Substitutions in a minibinder directed at TfoX1

The binder covers a mostly β-strand surface of the DNA transformation protein TfoX1 from Pseudomonadota, along with adjoining loops and the end of a helix. This surface mixes aromatic and methionine side chains with positively charged ones. All structures and binding changes described here are computational predictions, with no measurement to confirm them.

Target sequence, possibly one domain of the protein: MSQFVQSLHEVFERMGRIDARRMFGGHGIYHDGRMFALVVKDTLYLKADADTLAEFEKRGLPAFGYEREGRRTEMSYRQAPEEIFEDREEAMRWGRLAWEAALRAAAPKRVRGAAAKKRKGKAR

Starting binder, 68 residues: NKEKDLEEYLKQLREKYPGKKALKKVEKLVKEAHEKDTALMPAIVEAAQDSGSIEEFLKKLEKFLKEQ

Backbone model:
């Protein structure tokens, strides 16, 4: 296990205990039994979804993905902002953002916000 | 090295879903995907993490591999 992966225990210490598990070409990073990040070639990627994607895009943080037979497949993981490696509060904030995205990904895929907009008319 | 990654992942699946009937089929498909192209494996791991049950994972895995 690389020194970079081992350092993540300290990086995310304010979030709580994390575990690194081997994953094809890298490691999956877990908290409370849920994978919220991955590491490939000493680069950290955080779970993202529609609720959080804007935070990554405005910083120009690229998606993790691969190419196969001329097709690119992007996974729902985005490169972590560099500030988390020197700022424990930011690491906790970004780590929790990723962990909550992972929680939503394992739940039913219904878009709650769209349904809430349609239900606003009830009071009228 | 690649074989070690596969062996470790299959162990993780067995620990997560002990005694599940669908586990044998999932293991077979994961092994087949790994033999075909190891570049498929991160997407398979994501499908597992994005599933609330082994049955949901199996359905996603079957669909994913059919499209490859």
């Amino acid at each position: 296990m690389s020194q970079f992966v081992q350092s993540l225990h300290e990086v995310f210490e304010r979030m709580g205990r994390i575990d690194a598990r081997r994953m094809f070409g890298g490691h999956g990073i877990y908290h409370d039994g849920r994978m919220f990040a991955l590491v490939v070639k000493d680069t950290l990627y955080l779970k993202a979804d529609a609720d959080t994607l804007a935070e990554f895009e405005k910083r120009g943080l690229p998606a993790f993905g691969y190419e196969r037979e001329g097709r690119r497949t992007e996974m729902s993981y985005r490169q972590a902002p560099e500030e988390i490696f020197e700022d424990r509060e930011e690491a906790m904030r970004w780590g929790r953002l990723a962990w909550e995205a992972a929680l939503r990904a394992a739940a039913p895929k219904r878009v709650r916000g769209a349904a809430a907009k349609k239900r606003k008319g009830k009071a009228r | 090295n690649k074989e070690k990654d596969l062996e470790e992942y299959l162990k993780q699946l067995r620990e997560k879903y002990p005694g599940k009937k669908a586990l044998k089929k999932v293991e077979k498909l994961v092994k087949e995907a790994h033999e075909k192209d190891t570049a498929l494996m991160p997407a398979i791991v994501e499908a597992a993490q994005d599933s609330g049950s082994i049955e949901e994972f199996l359905k996603k895995l079957e669909k994913f591999l059919k499209e490859q």

Helix 3 of the binder lies across this surface, while helix 1 meets target R22 and F24. Every substitution is in the binder, and each round is compared with the parent, the best design up to that point.

Round 1. E46R is predicted to be strongly deleterious. In the parent, this helix 3 glutamate forms a salt bridge with target K47, hydrogen-bonds to the side chain and backbone of S76, and rests against M75 and Y77. The variant has no reliable binding pose. Arginine would put a positive charge beside K47 and cannot accept those hydrogen bonds, which probably explains the loss.

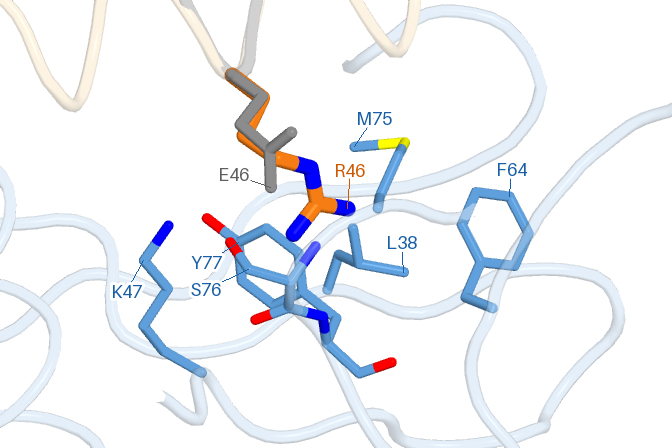
E46R laid onto the parent's pose near target K47, M75, S76 and Y77, with the old side chain gray, the new one orange and target residues blue. Here and below, any dashes link polar atoms that lie close in one sampled model; the text counts only contacts that most of the models share.

Round 2. D5E, A39R and D50S together rank far lower. In helix 1, E5 gives up the salt bridge to target R22, although it hydrogen-bonds to the F24 backbone. In helix 3, R39 brings positive charge close to target R68, and S50 loses the aspartate's salt bridge to K47. Each change plausibly worsens the charge match, but their shares cannot be separated.

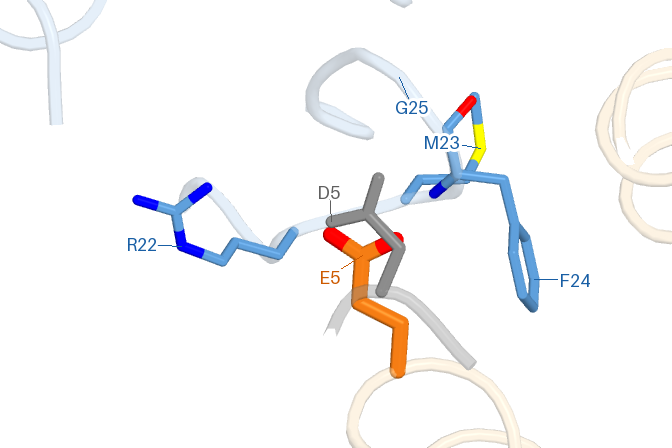
D5E beside target R22, M23, F24 and G25.

Round 3. L6M, L40F and E46L are predicted to be highly damaging. No dependable pose emerges, so the new contacts are unknown. Binder L6 had only grazed target F24, and L40 had leaned on R68. Leucine at 46 can form neither the K47 salt bridge nor the S76 hydrogen bonds, making it a likely contributor.

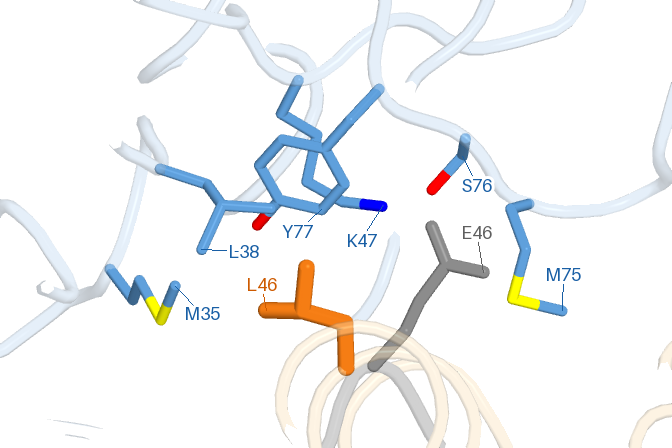
E46L near target K47, M75, S76 and Y77.

Round 4. L6F ranks lower. The phenylalanine in helix 1 presses against target F24, which leucine scarcely reached, and binder D37 gains packing with R68. These added contacts do not explain the decline; a larger ring may disturb the binder's own helix packing.

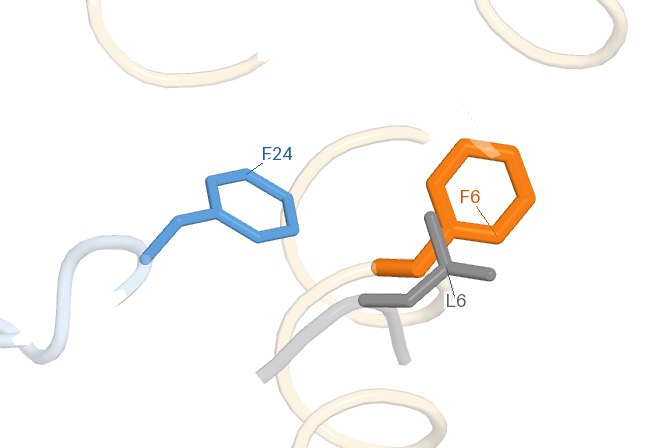
L6F beside target F24.

Round 5. The combination of L6I, D37T and A39K is inferior by the score. I6 packs against target F24, but T37, in the loop before helix 3, loses the salt bridge to R68. K39, like the alanine it replaces, only brushes Y66. Removing an acid and adding a base probably suits this positive region poorly.

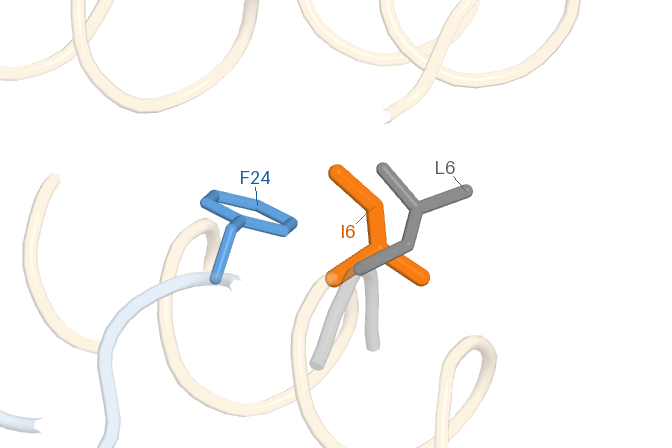
L6I beside target F24.

Round 6. P42L, A43P and G52S are predicted to be beneficial, and the variant becomes the parent. Proline 42 lay against target M75 alone, whereas leucine also reaches M23, L38 and F64, apparently filling a hydrophobic patch. P43 keeps the Y66 contact and adds M75, and its position early in helix 3 is one where proline is often accommodated. In the following loop, S52 meets target P108, where glycine had just skimmed A106. The gain belongs to the set as a whole.

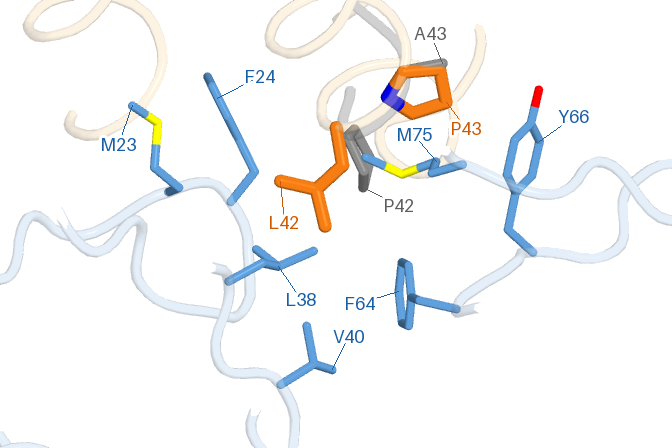
P42L and A43P among target M23, L38, F64, Y66 and M75.

Round 7. L6I, L40E and D50A rank far below the new parent. I6 contacts target F24, and E40 gains a salt bridge to R68 and a hydrogen bond to Y66. However, A50 cannot pair with target K47, and binder Q68 loses a backbone hydrogen bond to target R68. As in round 2, removal of D50 accompanies a large decline, suggesting that its charge matters.

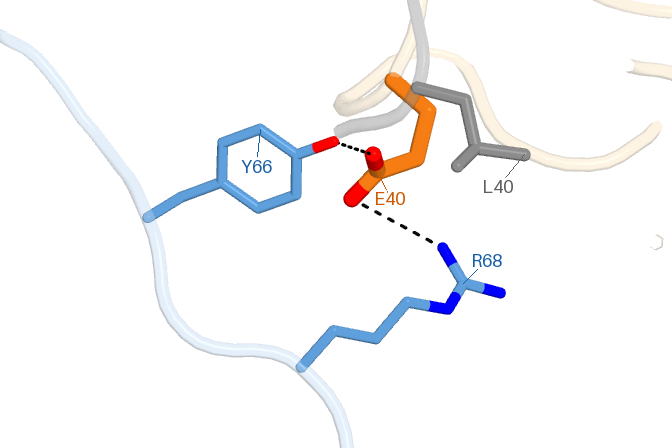
L40E beside target Y66 and R68.

Round 8. N1Y, E46I and Q68I are predicted to be deleterious. Position 1 stays at the fringe of target R22, and at the binder's other end I68 trades hydrogen bonds to target R68 for packing. I46 sits against target F64, M75 and Y77 without the bonds to K47 and S76, and binder L42 loses M75. A hydrophobic residue at 46 can thus be compatible with a pose, but seems not to replace the polar network.

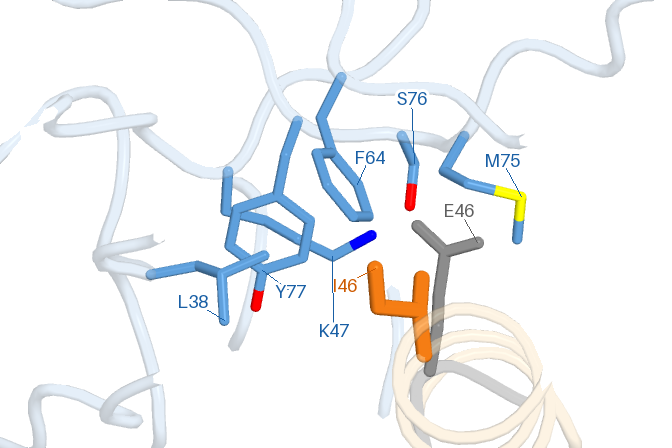
E46I near target K47, F64, M75, S76 and Y77.

Round 9. With L6I, Y9I and E56F, the design is far inferior by the score. Both helix 1 isoleucines touch target F24, but binder V45 no longer does. Position 56, in helix 4, has no lasting target contact before or after. Losing the tyrosine ring may reshape the cluster around F24, though an effect of F56 on the fold cannot be excluded.

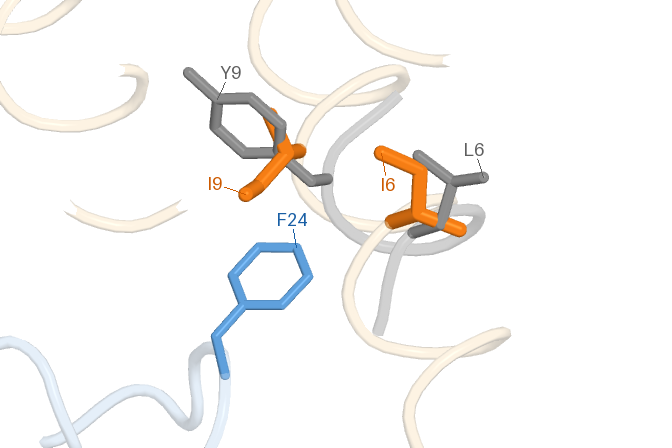
Y9I and L6I around target F24.

Round 10. K2D is predicted to be neutral, and the parent is retained. The lysine at the start of helix 1 has no persistent contact, and the aspartate only grazes target F24. Reversing a charge this far out probably has little bearing on the interface.

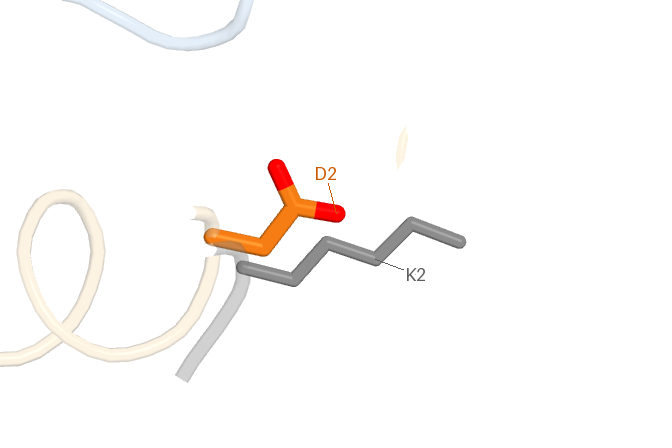
K2D, with no target residue close enough to be drawn.

Round 11. L6M, D37N and P43A rank much lower. M6 packs against target F24, while N37 loses the R68 salt bridge and A43 keeps Y66 but loses M75. Binder L40 also comes away from R68. The result is consistent with a role for P43, although the simultaneous loss of charge prevents a firm assignment.

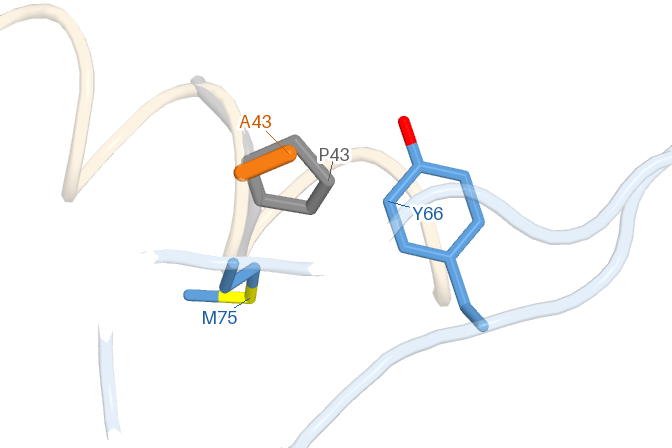
P43A beside target Y66 and M75.

Round 12. Q12R is predicted to be advantageous and is carried forward. The helix 1 glutamine made only slight contact with target M23, whereas arginine lies against R21. The two carry like charges, but arginines can stack their flat guanidinium groups, and the added packing may outweigh the repulsion.

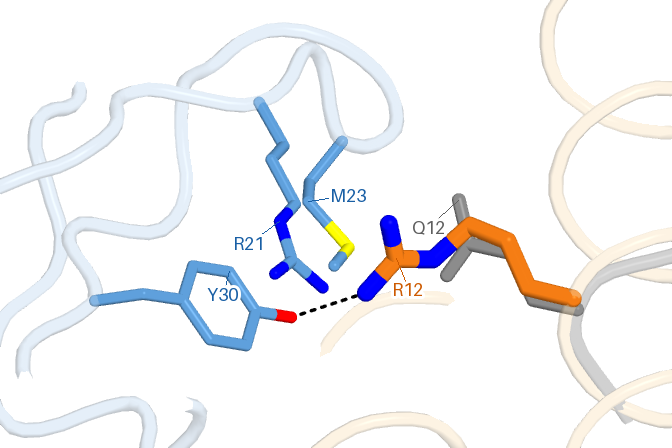
Q12R near target R21, M23 and Y30.

Round 13. R12S, A39M and E46K are predicted to be severely damaging, and no credible pose results. Serine is probably too short to keep the packing against target R21, and the methionine's contacts cannot be assessed. Lysine at 46 would face target K47 with a like charge, echoing round 1.

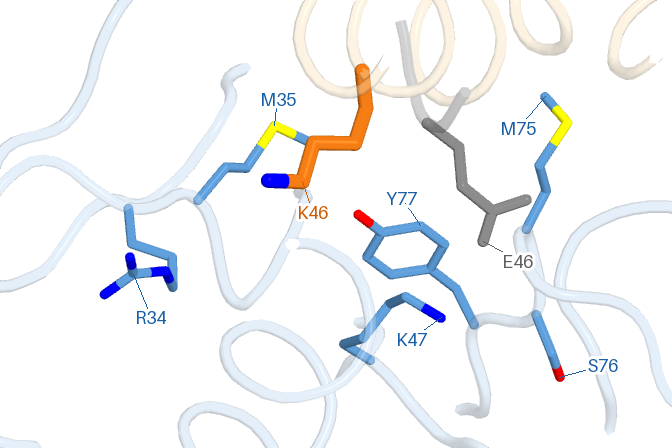
E46K near target K47, M75, S76 and Y77.

Round 14. R12Y, D37G and S52G rank far lower. Y12 makes only glancing contact with target R21 and Y30, and G37 gives up the R68 salt bridge. G52 exchanges packing on target P108 for a backbone hydrogen bond to A106. That bond and a new contact between binder T38 and target F24 apparently fail to offset the losses.

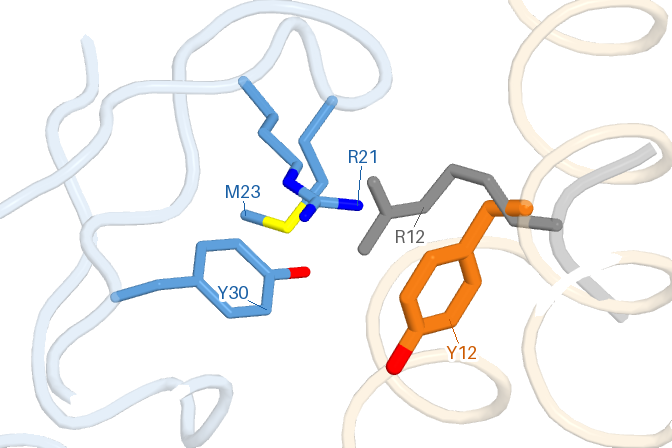
R12Y near target R21, M23 and Y30.

Round 15. D37G, A39E and Q49E rank higher, and all are kept in the new parent. G37 again gives up its salt bridge, but E39 now pairs with target R68 and packs against Y66. Further along helix 3, E49 keeps the M35 contact and adds a hydrogen bond to Y30. Binder D5 and L42 also gain contacts with target F24. Unlike rounds 5, 11 and 14, this round replaces the acid facing R68, which may be why D37 can be spared.

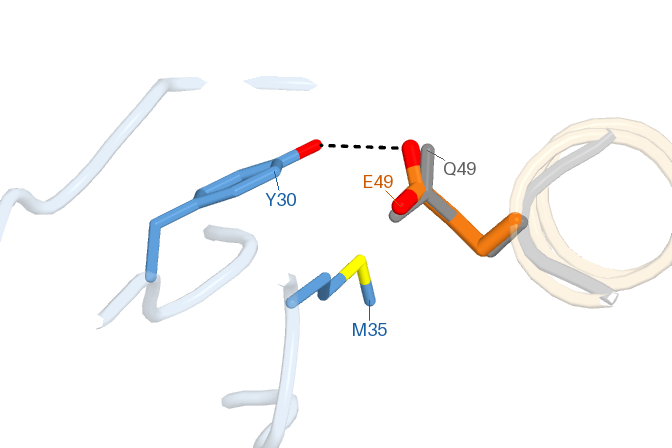
Q49E beside target Y30 and M35.

Round 16. L6E, D50W and S52V are predicted to be strongly deleterious, leaving the binder without a trustworthy pose. Tryptophan removes the charge that paired with target K47 and may crowd A105. Glutamate at 6 would put a charge near the hydrophobic F24 cluster, and valine adds bulk beside target P108. Any of these could contribute.

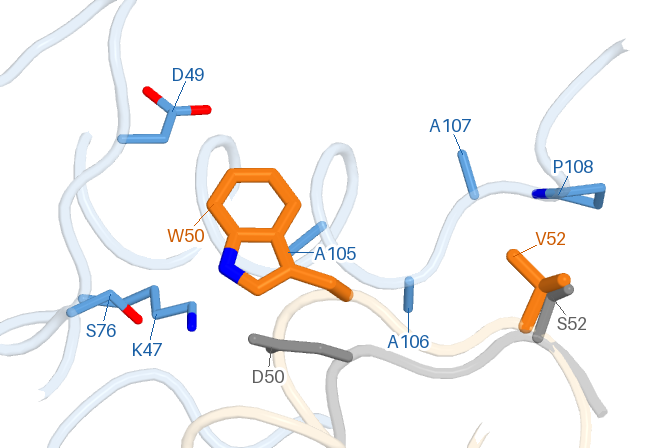
D50W and S52V laid onto the parent's pose near target K47, A105, A106 and P108.

Round 17. D5W, M41F and E49I are far inferior by the score, and the binder's placement is uncertain. The new side chains cannot keep the salt bridge from D5 to target R22 or the hydrogen bond from E49 to Y30. A rigid ring at 41 may also fit against target F24 less well than flexible methionine.

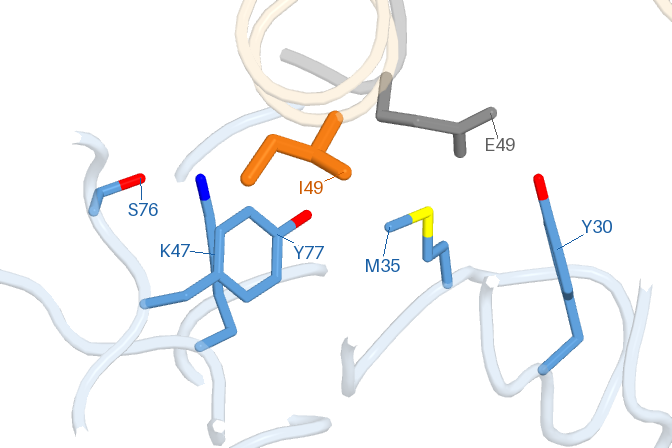
E49I laid onto the parent's pose near target Y30 and M35.

The best design is the round 15 variant, which carries Q12R, D37G, A39E, P42L, A43P, Q49E and G52S. It ranks far above the start, and its interface is predicted with confidence.

Final binder: NKEKDLEEYLKRLREKYPGKKALKKVEKLVKEAHEKGTELMLPIVEAAEDSSSIEEFLKKLEKFLKEQ

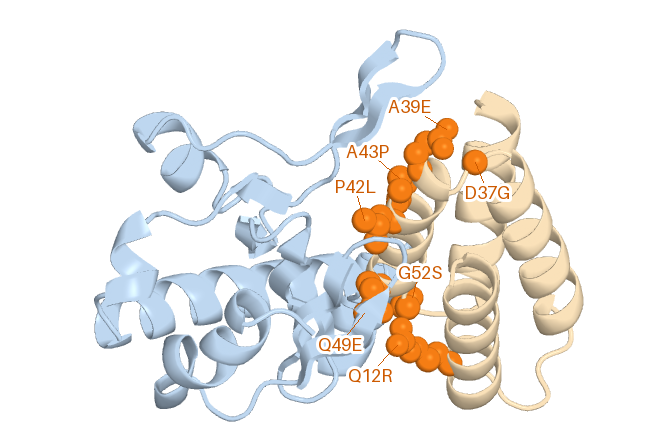
The whole final complex, with the target pale blue, the binder pale orange and side chains that differ from the start as orange spheres.

The predictions favor a binder that combines hydrophobic packing with well-placed acids, chiefly along helix 3. Glutamate at 46 is the best-supported requirement, engaging target K47 and S76, with aspartate at 50 also pairing with K47. Target R68 appears to need an acidic partner, supplied here by E39, while D5 pairs with target R22 and E49 hydrogen-bonds to Y30. Binder Y9, M41, L42 and V45 surround target F24, with L42 extending to M23, L38, F64 and M75. Proline at 43 covers target Y66 and M75. At the edges, arginine at 12 packs against target R21 and hydrogen-bonds to the R22 backbone, and serine at 52 meets P108.

The predictions disfavor basic or hydrophobic residues at 46, removal of the acid at 50, a base at 39, and dropping the acid at 37 without a replacement. No variant altered at L6 ranks higher, even with extra contact to target F24. Most of these preferences are inferred from grouped substitutions; only E46R, L6F, K2D and Q12R are assessed alone.